# Nanobody design against a Methylophilus diphosphokinase

The target is 2-amino-4-hydroxy-6-hydroxymethyldihydropteridine diphosphokinase from Methylophilus.

Target sequence: MALALVALGSNLQQPKQQVSKAIQVLAETPGLHLLKASSLYATAPVGYDSQPDFINAVIQVSTEIPAQQLMQLLLSVEQTFGRERPFPNAPRILDLDLLDYAGLQMATALLTLPHPRMHERGFVILPLAEIVPDFVLPQGQTVVEWATEFPHDDVRKLDAQKLDH

Starting nanobody, numbered sequentially: QVQLQESGGGLVQAGGSLRLSCAASGSWFSNELMTWYRQAPGKQREWVATMLFWGLTLYASSVEGRFTLSRDNAKNTVYLQMNSLKPEDTAVYYCNLLADPNFYWGQGTQVTVSS

The two are predicted to dock like this:
């Protein structure tokens, strides 16, 4: 069994609901065992005033599925959220990224581990600090130490809310 | 709504083979993820094998090399070919589908492998 960190993101079609559903789906997804899930975090879009907020979360799972096959599984889960209309290049409702897999270092066409820019992204750092504060980032600091030094004023932790019908 | 029905279970001697079938009925238009699980008495449900989008297959390490997934789209059926069966493969085998993005479950089929 290996420990893996997965990032989730959405800015389409009620993104809070999409990310919440995705965590539930991943908890029941074959070959994965959910260990921890962060709160949802909101980030205002940069450069496009009409885009909705990005909603992000991170989860920790245990699995026996190898890293490259796990990335393929995550891509297939994305497809189940799919597109309501199957147009070429239609935007995805859900983005799933593999951030870390048991400390493995690799680079393939499909996957670079650890994720090369996770330490630069407040919408990754804050959820990671919530669930795995002692995780060591690629540059050598723990995520909780880096979070105190990294500017992330544009990222807000969301409280659980009752969804309107 | 998708309904799933497993078949092909039974009693077999160790070293033998069985083929399980999972047939879908209803509005099944996609095979995004079709998964076999198994559950032995007193144990938690265990992942066995998954067919991903367009047919890529994943196997649990306990069955890799012995079990093979295949699909017949004309019959809306996924098969699990189980070879070199061992007593520890004894379980109820469940078919599961992830689509739209919801999970659908079959009723299960019993596989018993005698020593």
């Amino acid at each position: 069994m290996a420990l893996a960190l997965v990032a989730l993101g959405s800015n389409l079609q009620q993104p809070k609901q999409q990310v919440s559903k995705a965590i539930q789906v991943l908890a029941e997804t074959p070959g994965l065992h959910l260990l921890k899930a962060s709160s949802l975090y909101a980030t205002a879009p940069v450069g496009y005033d009409s885009q909705p907020d990005f909603i992000n979360a991170v989860i920790q799972v245990s699995t026996e599925i190898p890293a490259q096959q796990l990335m393929q599984l995550l891509l297939s889960v994305e497809q189940t959220f799919g597109r309501e209309r199957p147009f070429p290049n239609a935007p995805r409702i859900l983005d799933l990224d593999l951030l870390d897999y048991a400390g493995l270092q690799m680079a393939t066409a499909l996957l670079t581990l650890p994720h090369p820019r996770m330490h630069e992204r407040g919408f990754v750092i804050l959820p990671l600090a919530e669930i795995v504060p002692d995780f060591v980032l690629p540059q050598g600091q723990t995520v909780v130490e880096w979070a105190t030094e990294f500017p992330h004023d544009d990222v807000r932790k969301l409280d659980a809310q009752k969804l309107d019908h | 709504q998708v309904q799933l029905q497993e078949s092909g279970g039974g009693l077999v001697q160790a070293g033998g083979s069985l083929r399980l079938s999972c047939a879908a009925s209803g509005s099944w238009f996609s095979n995004e993820l079709m998964t076999w699980y198994r559950q032995a008495p007193g144990k938690q449900r265990e992942w066995v094998a998954t067919m991903l989008f367009w047919g890529l297959t994943l196997y649990a390490s306990s069955v890799e090399g012995r079990f093979t997934l295949s699909r017949d789209n004309a019959k809306n059926t996924v098969y699990l070919q189980m070879n070199s069966l061992k007593p520890e493969d004894t379980a109820v085998y469940y078919c599961n589908l992830l689509a739209d993005p919801n999970f659908y479950w079959g009723q299960g089929t019993q596989v018993t492998v005698s020593s």

Structures and binding changes are computed, not measured, and reflect how a model rates each variant's interface.

## Trial 1. What do p.Phe53Tyr and p.Leu58Val do in CDR2?

Result: Predicted binding is weaker, so the starting design remains the current lead. Tyr53 turns a glancing contact into packing on target Ser76 and Gln79, with a backbone hydrogen bond to Ser76. The shorter Val58 trades target Gln69 for Ile65, and binder Trp47 loses target Glu64. These losses may outweigh the gain.

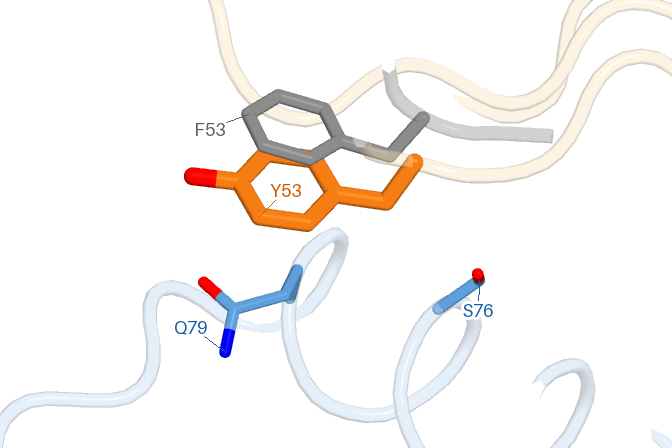
p.Phe53Tyr beside target Ser76 and Gln79, with the old side chain gray, the new orange and target residues blue. Only one of the repeated predictions is pictured each time, with dashes for its possible hydrogen bonds; only those that persist from model to model count as bonds in the text.

## Trial 2. How do p.Leu52Thr and p.Pro101Ala fare?

Result: The modelled interface improves, and both mutations are kept. In CDR2, Thr52 retains target Ser76 but releases Gln72 and Leu73. In CDR3, Ala101 still touches target Lys21 and Phe81, while it and binder Asp100 gain backbone-to-backbone hydrogen bonds with target Thr80. Alanine has the backbone NH that proline lacks, which may help, though neither mutation is tested alone.

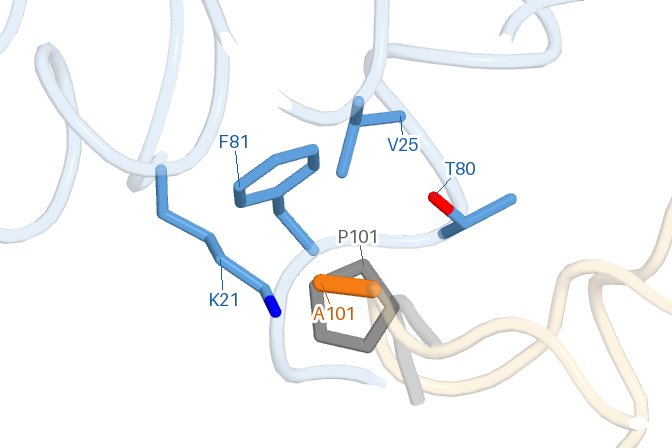
p.Pro101Ala with target Lys21, Val25, Thr80 and Phe81.

## Trial 3. What follows from p.Thr50Asp, p.Ala101Gly and p.Phe103Ser?

Result: The variant is far less likely to bind, by the model, and has no reliable placement. The CDR3 mutations strip side chains that touched target Lys21 and Phe81 (Ala101) and Val25 and Glu28 (Phe103). Asp50 adds charge where threonine grazed target Pro30. Any of these could be responsible.

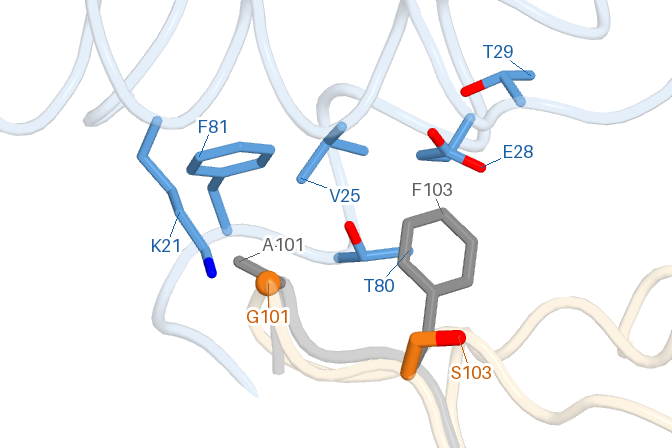
p.Ala101Gly and p.Phe103Ser, overlaid on the earlier pose, near target Lys21, Val25, Glu28 and Phe81.

## Trial 4. What does p.Leu33Ile change in CDR1?

Result: The modelled interaction gets stronger, making this the current lead. Leucine touched target Ser76, whereas isoleucine also reaches Val77 and Thr80. With size and hydrophobicity unchanged, branching nearer the backbone probably fits this target helix better.

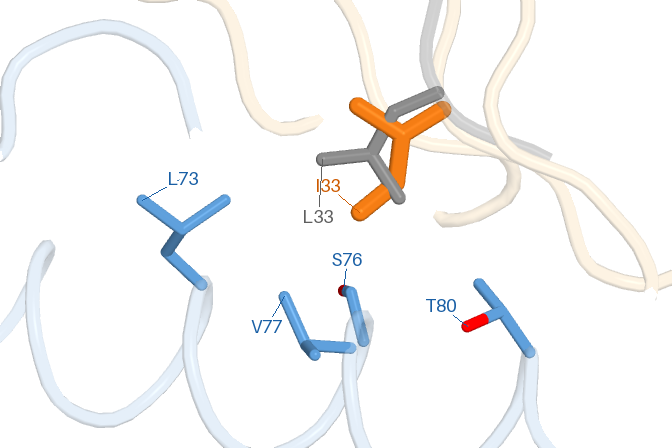
p.Leu33Ile with target Leu73, Ser76, Val77 and Thr80.

## Trial 5. What happens with p.Thr35Ile and p.Leu98Tyr?

Result: The pair underperforms badly in silico, leaving the binding position uncertain. Thr35 in CDR1 rested on target Pro30, and Leu98 in CDR3 on target Val25 and Thr80. Larger side chains may crowd these sites.

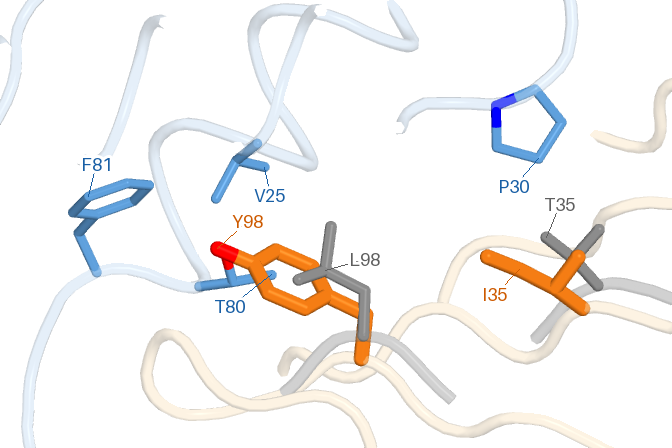
p.Leu98Tyr and p.Thr35Ile with target Val25, Pro30, Thr80 and Phe81.

## Trial 6. What is the effect of p.Leu58Tyr and p.Asp100Phe?

Result: The modelled interface deteriorates sharply. Tyr58 keeps target Ile65, swaps Gln69 for Leu73 and hydrogen-bonds to the Pro30 backbone. Phe100 preserves the backbone bond to target Thr80 but loses Arg83, and binder Trp54 leaves target Gln79. This mix of gains and losses does not clearly explain the large drop.

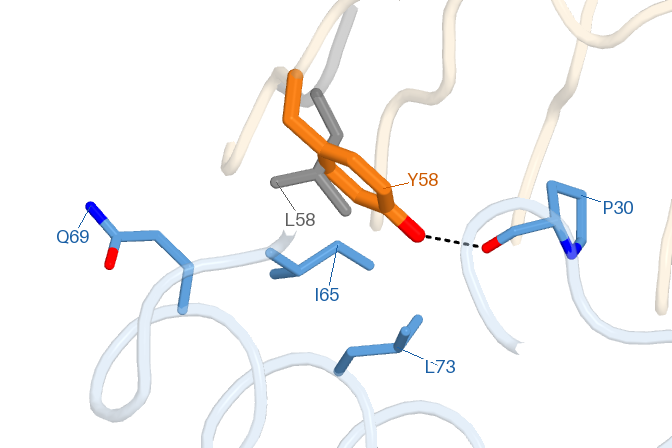
p.Leu58Tyr with target Pro30, Ile65, Gln69 and Leu73.

## Trial 7. How does CDR3 respond to p.Asp100Glu and p.Phe103His?

Result: Predicted binding is stronger, and both mutations join the current lead. Like phenylalanine, His103 lies against target Val25 and Glu28, but its polar ring also contacts Thr29 and hydrogen-bonds to it and the Val25 backbone. Glu100 holds the backbone bond to target Thr80 while losing Arg83. Histidine looks the likelier contributor, although it is not isolated.

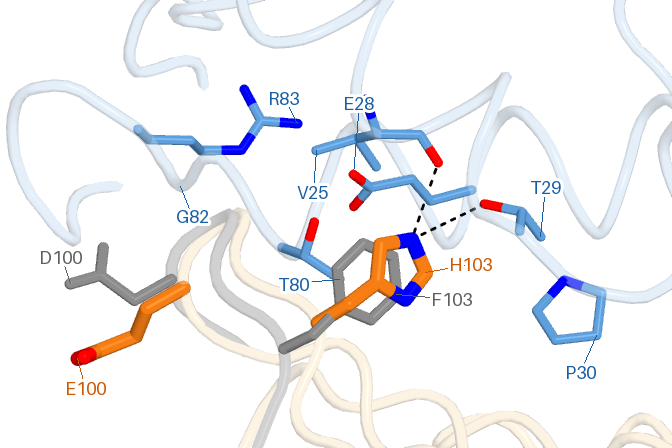
p.Phe103His and p.Asp100Glu with target Val25, Glu28, Thr29, Thr80 and Arg83.

## Trial 8. What comes of p.Ile33Phe and p.Leu56Val?

Result: The modelled interaction gets much weaker. Ile33 nestled against target Leu73, Ser76, Val77 and Thr80, but Phe33 sits on Thr29 and Pro30 instead. In CDR2, Val56 loses target Gln72 and only brushes Ser76. The aromatic ring may be too bulky for the helix site, displacing the binder.

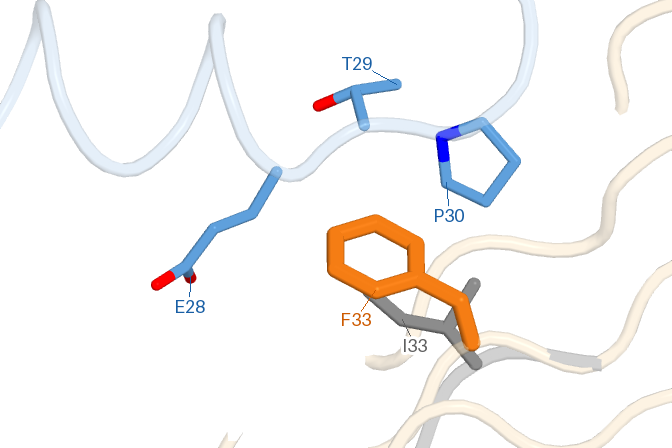
p.Ile33Phe near target Glu28, Thr29 and Pro30, with the old binder overlaid on the new pose.

## Trial 9. How do p.Phe53Ile, p.Leu56Ile and p.Ala101Pro perform?

Result: They underperform severely in silico, yielding no dependable complex. Phe53 lay on target Ser76 and Gln79, and Leu56 on target Gln72. Proline could disrupt Ala101's backbone bond to target Thr80, but the starting design accommodated Pro101, so the combination may matter.

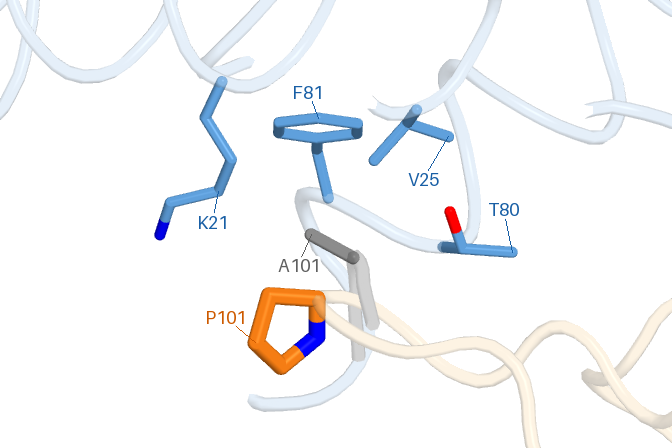
p.Ala101Pro with target Lys21, Val25, Thr80 and Phe81.

## Trial 10. What does p.Leu98Gly do by itself?

Result: By the model, the nanobody is much less likely to bind, and its placement becomes unreliable. Leu98 bridged target Val25, Val77 and Thr80. Glycine removes that hydrophobic link between helices and may also loosen CDR3.

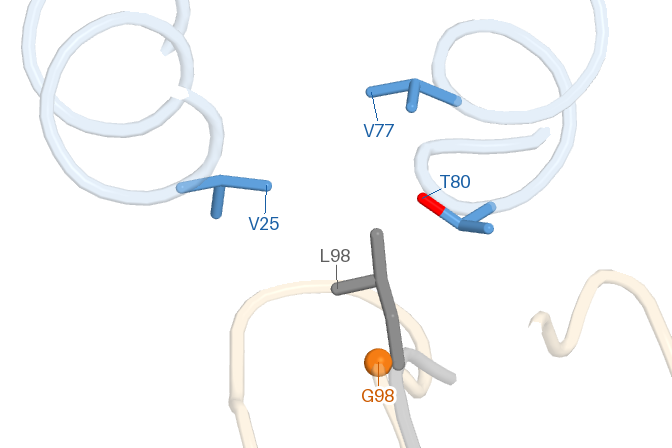
p.Leu98Gly, overlaid on the earlier pose, with target Val25, Val77 and Thr80.

## Trial 11. What about p.Ala101Ile?

Result: Predicted binding is far weaker. Isoleucine keeps target Phe81 and reaches Lys21, but the backbone bond to Thr80 disappears. Binder Leu58, Ser61 and Leu98 also lose target Ile65, Glu64 and Val77, respectively. The added bulk probably pushes CDR3 out of position.

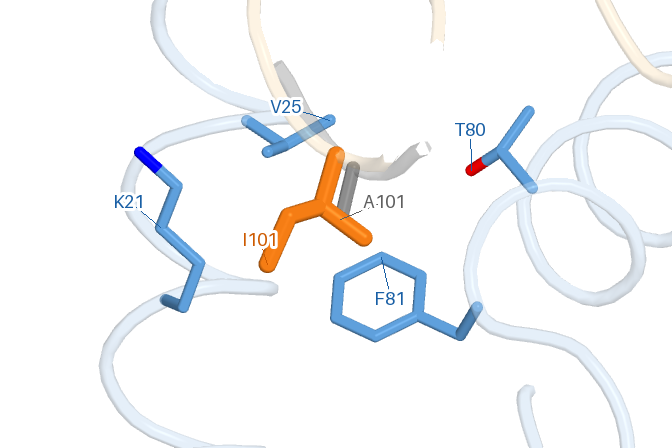
p.Ala101Ile with target Lys21, Val25, Thr80 and Phe81.

## Trial 12. Where do p.Ile33Asn and p.Ala101Glu lead?

Result: The modelled interface deteriorates greatly, with no trustworthy arrangement. Asn33 brings a polar amide to a site that held isoleucine against target Leu73 and Val77. Glu101 adds bulk and charge where alanine met target Thr80 and Phe81. Either could be a mismatch.

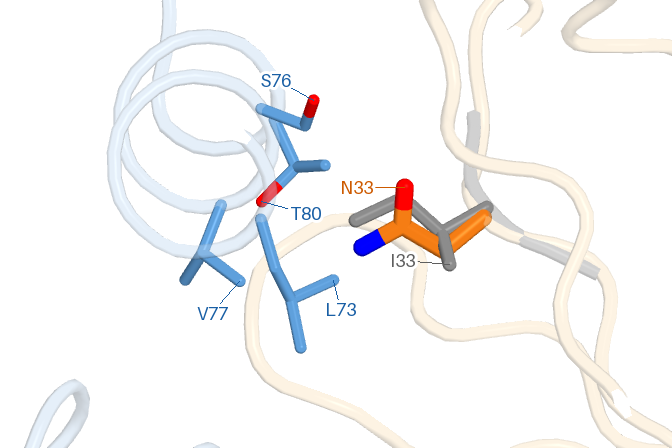
p.Ile33Asn, overlaid on the earlier pose, with target Leu73, Ser76, Val77 and Thr80.

## Trial 13. What do p.Leu58Ile and p.Ala99Lys change?

Result: Predicted binding is about the same, and neither mutation is kept. Ile58 covers target Ile65 and Gln69 just as leucine did. Position 99 in CDR3 makes no consistent target contact with either side chain.

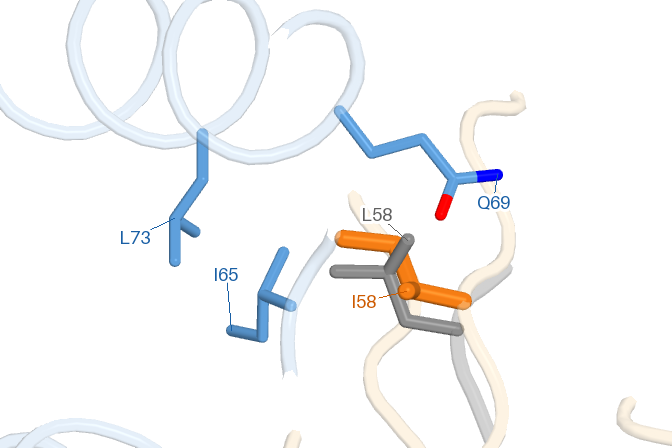
p.Leu58Ile with target Ile65, Gln69 and Leu73.

## Trial 14. What is the effect of p.Leu56Lys?

Result: The modelled interaction is essentially unchanged, and the current lead stands. Lysine rests on target Gln72 as leucine did, perhaps using its long hydrocarbon stem. Binder Ala101 gains target Lys21, while contacts with target Glu64, Ile65 and Gln79 lapse.

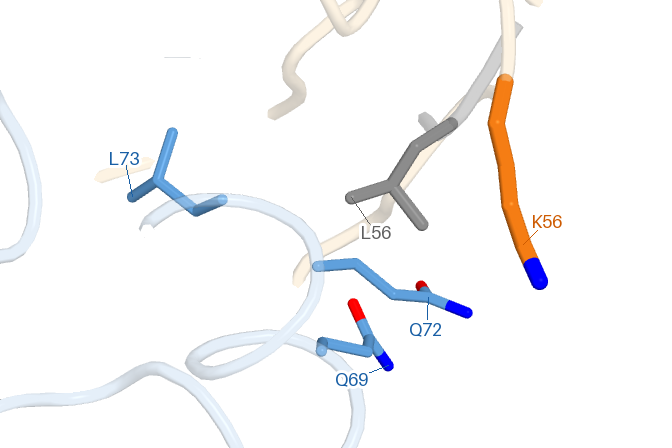
p.Leu56Lys with target Gln69, Gln72 and Leu73.

## Trial 15. How does CDR2 respond to p.Phe53Ile, p.Trp54Asp and p.Leu58Ile?

Result: This variant outperforms the current lead in silico and replaces it. Ile53 preserves packing on target Ser76 and Gln79 and adds a backbone hydrogen bond to Ser76. Asp54 largely gives up tryptophan's contact with target Gln79, while Ile58 maintains target Ile65 and Gln69. The new bond may help, but Tyr53 also formed it in trial 1 without an overall gain, so the cause remains open.

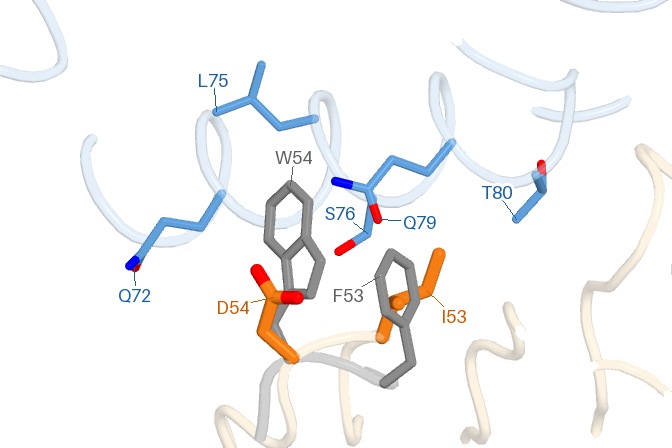
p.Phe53Ile and p.Trp54Asp with target Gln72, Leu75, Ser76, Gln79 and Thr80.

## The resulting design

Trial 15 gives the best design overall, with a confidently modelled interface and far stronger predicted binding than the start. It carries p.Leu33Ile, p.Leu52Thr, p.Phe53Ile, p.Trp54Asp, p.Leu58Ile, p.Asp100Glu, p.Pro101Ala and p.Phe103His.

Final sequence: QVQLQESGGGLVQAGGSLRLSCAASGSWFSNEIMTWYRQAPGKQREWVATMTIDGLTIYASSVEGRFTLSRDNAKNTVYLQMNSLKPEDTAVYYCNLLAEANHYWGQGTQVTVSS

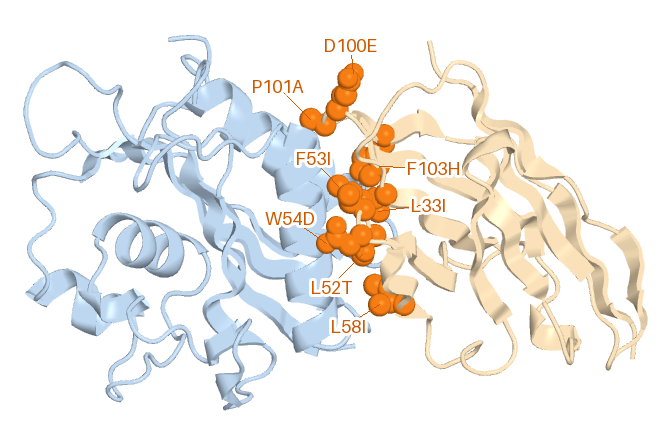
The final complex, with the target pale blue, the binder pale orange and side chains differing from the start as orange spheres.

## What this target wants

The predictions favor medium-sized hydrophobic side chains against the target's helices: binder Ile33 on Leu73, Ser76, Val77 and Thr80, and binder Leu98 on Val25, Val77 and Thr80. They also favor a small alanine at binder position 101, whose backbone can pair with target Thr80. The evidence is less direct for binder His103, hydrogen-bonding to target Val25 and Thr29, and binder Ile53, on target Ser76 and Gln79.

Binder Thr35, Tyr37 and Trp47 cover target Pro30. Leucine or isoleucine at binder position 58 suits target Ile65 and Gln69, and position 56 accepts leucine or lysine against target Gln72.

By the model, the clearest mutations to avoid are glycine at binder position 98 and isoleucine at 101. Aromatics at 33, 58, 98 or 100, asparagine at 33, and glycine or glutamate at 101 are also suspect, though each is tested only alongside other mutations.